Scientist: The target is a phospholipase/carboxylesterase/thioesterase domain-containing protein from a Phycisphaerae bacterium.

Target sequence: MPANRLSGCYPVGLMTSNLEFISKPPIQESTATPPILVLFHGYGANMHDLIGLSDIMDPRLKIIAAQAPIDLGPHGMPGGRAWFHLHQDERGEIRYDQETAFQCIDIAAEFIDQHSGDSESAAPGVLAMGFSQGAMIAHALLLQQKAKLDGIAACSGRLVEEMFRDGMGNSECVPENMPILLTHGSLDPLIPIQNGHALRDFYASTPAQLTWVEEPIGHGIGPRSAEALSNWSRSAVDRILG

Starting 66-residue minibinder: MDFEKFKISEEDKKILEEYGSPEQKELVEEHIEYAIEKKTGNFFLFNLDNLKFIYSGGELRVKLLQ

How does the binder sit?

Colleague: Its first strand forms backbone hydrogen bonds from Leu45 and Asn47 to target loop residues Ile221 and His219, respectively. Binder Phe43 nestles against the target's Gly52, Leu53, Ile56 and Ile221. The binder's second helix covers target Pro223, while Lys52 on its second strand makes a salt bridge with target Asp49. All structures and outcomes here are computed, not measured.

Scientist: The first trial is N47G. What happens?

Colleague: The swap is predicted to be tolerated, with no gain. Glycine loses the backbone bond to target His219 and only grazes it, so that bond seems dispensable here. The start remains the working design.

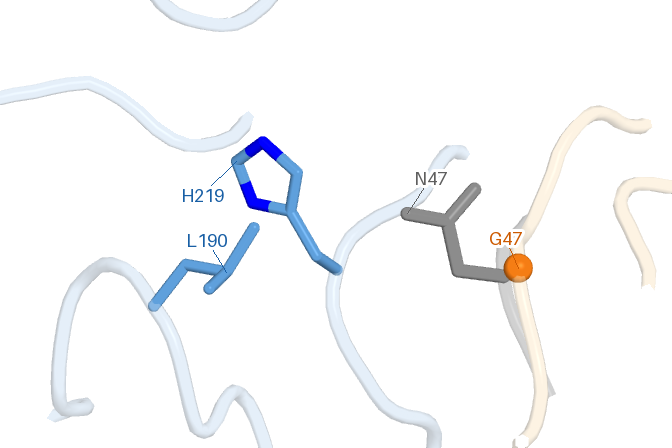
N47G beside target Leu190 and His219, with the old side chain gray, the new residue orange and target residues blue. Dashes in these pictures mark polar contacts in a single prediction; the text follows the consensus of the predictions, so the two can differ.

Scientist: And K63R, on the third strand?

Colleague: The predicted effect is neutral. Neither residue keeps a lasting contact with the target, and the binder retains lysine.

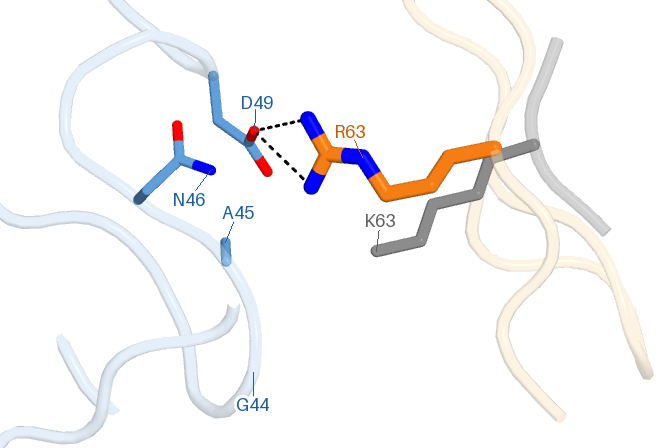
K63R with target Gly44, Ala45, Asn46 and Asp49.

Scientist: What about G41P/N47E?

Colleague: Predicted affinity increases greatly, and both swaps enter the working design. In a binder loop, Pro41 rests against target Ile56, Ala226 and Glu227, which glycine only brushes. Binder Glu47 keeps the backbone bond to target His219 and adds packing there, while binder Phe46 gains target Ile217 and Gly222. Proline may stiffen the loop and supply nonpolar surface, but neither swap can be credited alone.

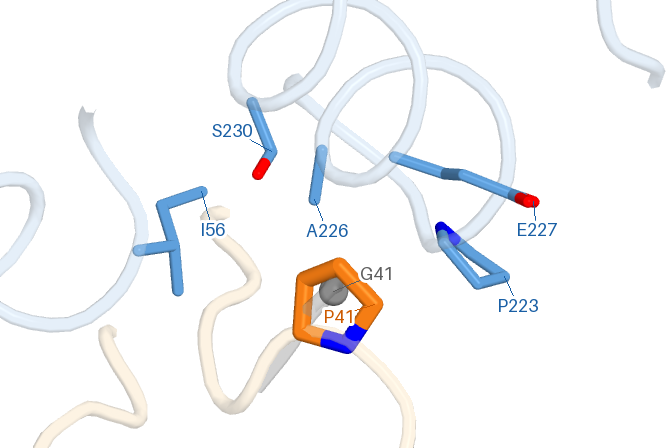
G41P with target Ile56, Ala226 and Glu227.

Scientist: How does F46M fare?

Colleague: It performs about the same in silico and isn't kept. Methionine gives up the ring's contacts with target Ile217 and Gly222 and merely skims His219 and Gly220, suggesting those ring contacts contribute little.

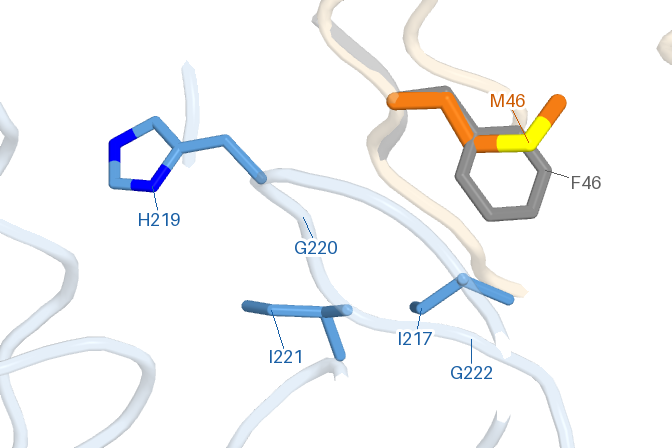
F46M with target Ile217, His219, Gly220 and Gly222.

Scientist: And N42Y/S56A?

Colleague: Predicted affinity is essentially unchanged. Binder loop position 42 trades a faint touch on target Ile56 for packing against Pro223. On the second strand, alanine meets target Gly52 just as serine does. Neither swap carries forward.

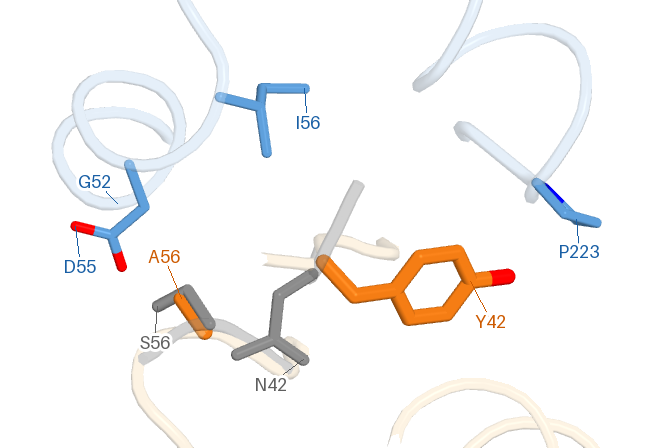
N42Y/S56A with target Gly52, Ile56 and Pro223.

Scientist: What does I54R do on that second strand?

Colleague: It underperforms in silico, so isoleucine stays. Isoleucine lies against target Asp49, and arginine adds a salt bridge and a hydrogen bond to that residue's backbone. However, binder Lys52 loses its own bridge to that aspartate, and binder Leu45 loses target Phe131. The positive side chains may be competing for one partner.

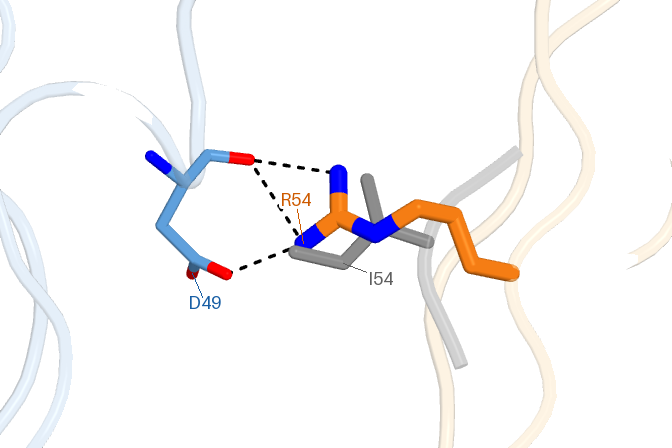
I54R with target Asp49.

Scientist: What comes of E47D/K52V?

Colleague: The predicted effect is strongly negative, and the pair is dropped. Aspartate preserves glutamate's contacts with target His219, but the short, uncharged valine loses the salt bridge to target Asp49. That loss is a plausible cause, though this trial doesn't separate the swaps.

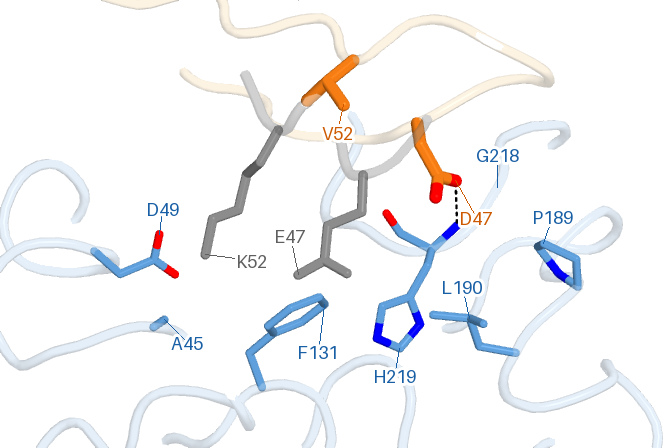
E47D/K52V with target Asp49, Phe131 and His219.

Scientist: And L45Y, on the first strand?

Colleague: Predicted affinity decreases, so leucine remains. Tyrosine keeps the backbone bond to target Ile221 and the contact with Phe131, adding target Leu50 and a hydrogen bond to Asp49. Yet the binder shifts, and its Phe43 loses target Ile56 and Ile221. The larger ring may gain its contacts at its neighbour's expense.

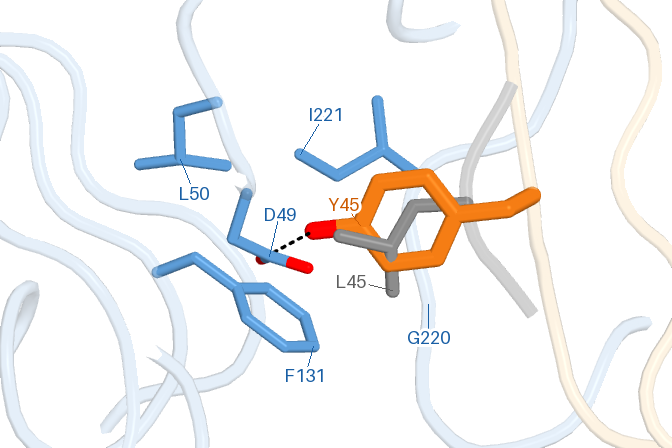
L45Y with target Asp49, Leu50, Phe131 and Ile221.

Scientist: How about L45I/E47Q?

Colleague: This pair is predicted to be very damaging and is set aside. Both backbone bonds persist, and glutamine still lies against target His219, but isoleucine loses target Phe131. Branching closer to the backbone may fit this spot poorly, although glutamine could share the blame.

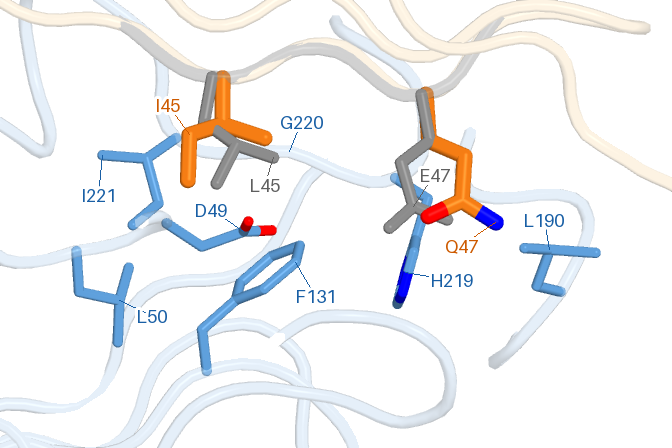
L45I/E47Q with target Phe131, His219 and Ile221.

Scientist: What happens with E47Y?

Colleague: It outperforms the working design in silico and is carried forward. Tyrosine keeps glutamate's backbone bond and packing with target His219 and also reaches target Phe131. Contact between the aromatic rings probably helps, even though binder Arg61 loses a hydrogen bond to the backbone of target Asp49.

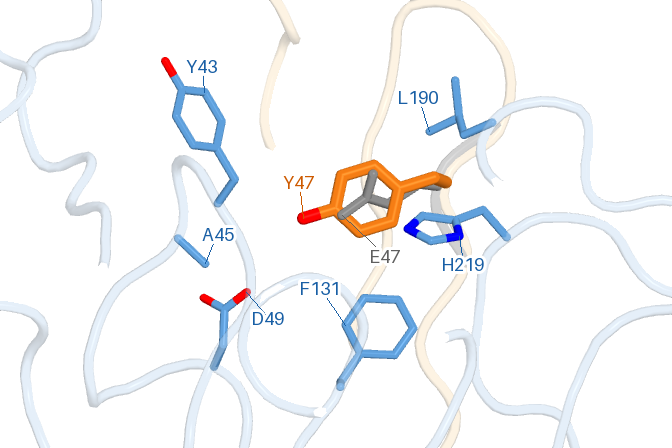
E47Y with target Phe131 and His219.

Scientist: And F43M?

Colleague: Predicted affinity decreases sharply, and phenylalanine stays. Its ring sits among target Gly52, Leu53, Ile56 and Ile221, whereas with methionine the binder cannot be placed reliably. A flexible nonpolar chain apparently can't replace the broad, rigid ring.

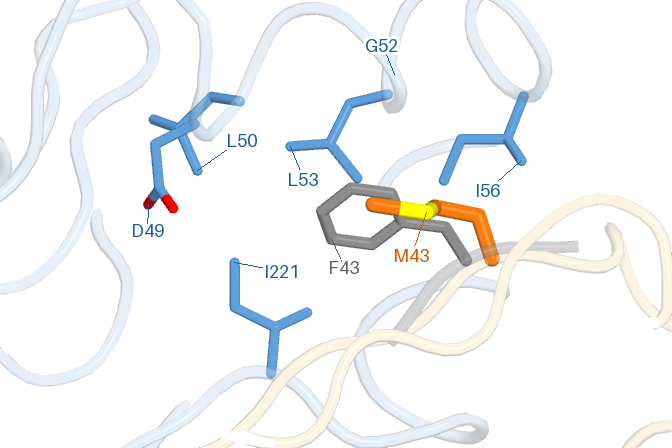
F43M with target Gly52, Leu53, Ile56 and Ile221.

Scientist: What does Y34R/N42L give?

Colleague: The pair is predicted to be tolerated, but brings no benefit and isn't adopted. On the second helix, arginine gives up tyrosine's contact with target Pro223, and in the loop, leucine makes no lasting contact. Binder Pro41 also loses target Ala226 and Glu227. The contacts don't explain why these losses cost so little.

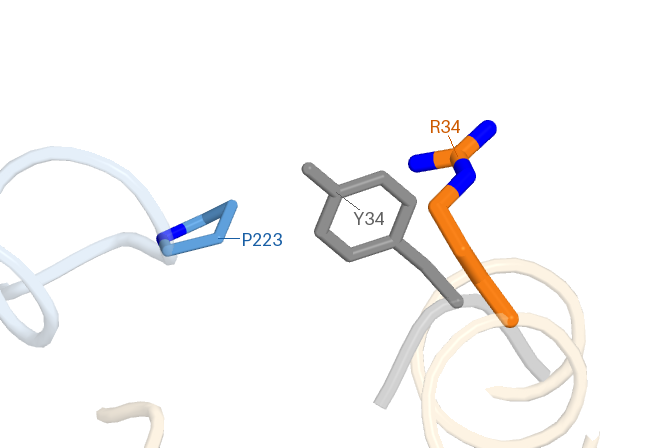
Y34R with target Pro223.

Scientist: And A35I, on the same helix?

Colleague: The predicted effect is positive, and the swap joins the working design. Alanine has no stable target contact, while isoleucine reaches target Pro223, plausibly burying more of its nonpolar ring. Elsewhere, binder Tyr34, Thr40 and Phe43 gain target Arg224, Glu227 and Ala226, respectively, as binder Pro41 and Phe46 shed contacts.

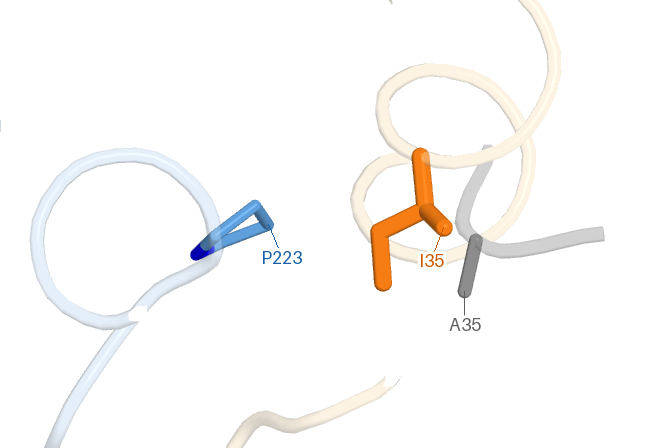
A35I with target Pro223.

Scientist: How does P41K/F43H do?

Colleague: It underperforms severely in silico and is discarded. Binder Pro41 and Phe43 both lean on the hydrophobic patch around target Ile56, and with their replacements no dependable bound arrangement emerges. More polar side chains probably suit that patch poorly, but their separate effects are unknown.

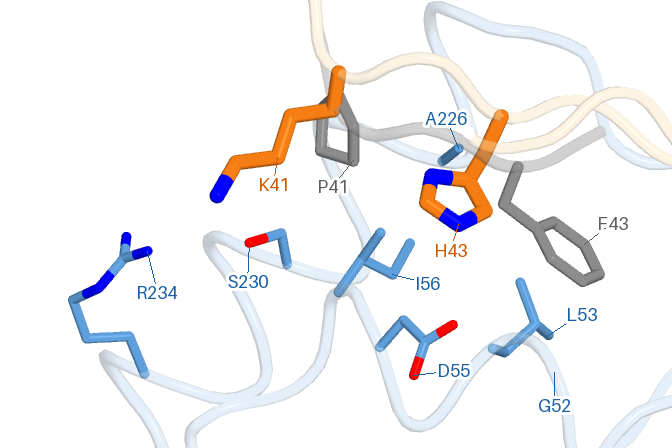
P41K/F43H with target Gly52, Leu53, Ile56 and Ala226.

Scientist: What about F43E?

Colleague: It is predicted to be highly damaging, so phenylalanine is retained. The binder's placement again becomes uncertain. Glutamate would put a charge where the ring meets target Leu53, Ile56 and Ile221, and burying it there is likely costly.

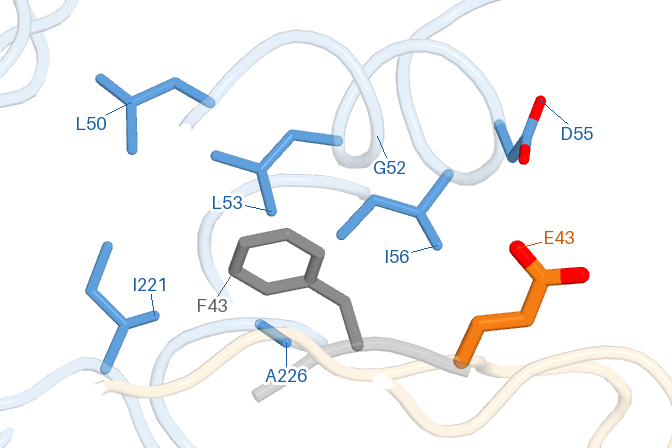
F43E with target Leu53, Ile56, Ile221 and Ala226.

Scientist: Which design is best overall?

Colleague: The one carrying A35I/G41P/N47Y relative to the start. It far outperforms the starting design in silico, and its interface is predicted with confidence.

Final sequence: MDFEKFKISEEDKKILEEYGSPEQKELVEEHIEYIIEKKTPNFFLFYLDNLKFIYSGGELRVKLLQ

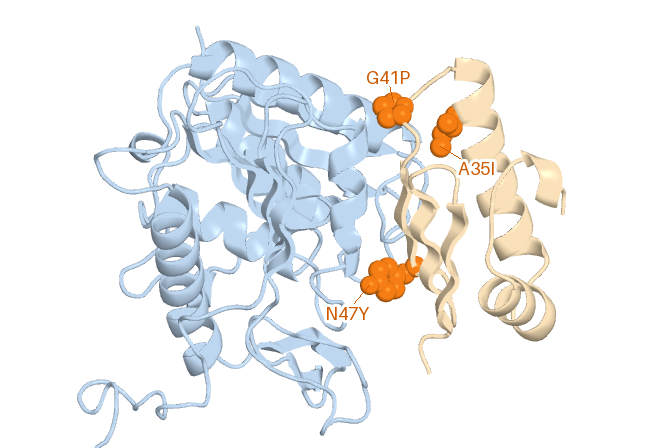
The final complex, with the target pale blue, the binder pale orange and side chains that differ from the start as orange spheres.

Scientist: So what does this target want from a binder?

Colleague: The predictions favor a strand whose backbone bonds to target His219 and Ile221 and whose side chains fit the nearby nonpolar surfaces. That means phenylalanine at binder position 43 against target Leu53, Ile56 and Ile221, with leucine at 45 and tyrosine at 47 against target Phe131. They also favor binder Ile35 over target Pro223. Binder Pro41 near target Ile56 and binder Lys52 paired with target Asp49 look useful too, though both positions change only in paired swaps.

They disfavor flexible or polar replacements at binder position 43, a bulky tyrosine at 45, and an arginine at 54 that may disrupt the existing salt bridge. An added contact is no guarantee of higher predicted affinity, especially when it disturbs these central ones.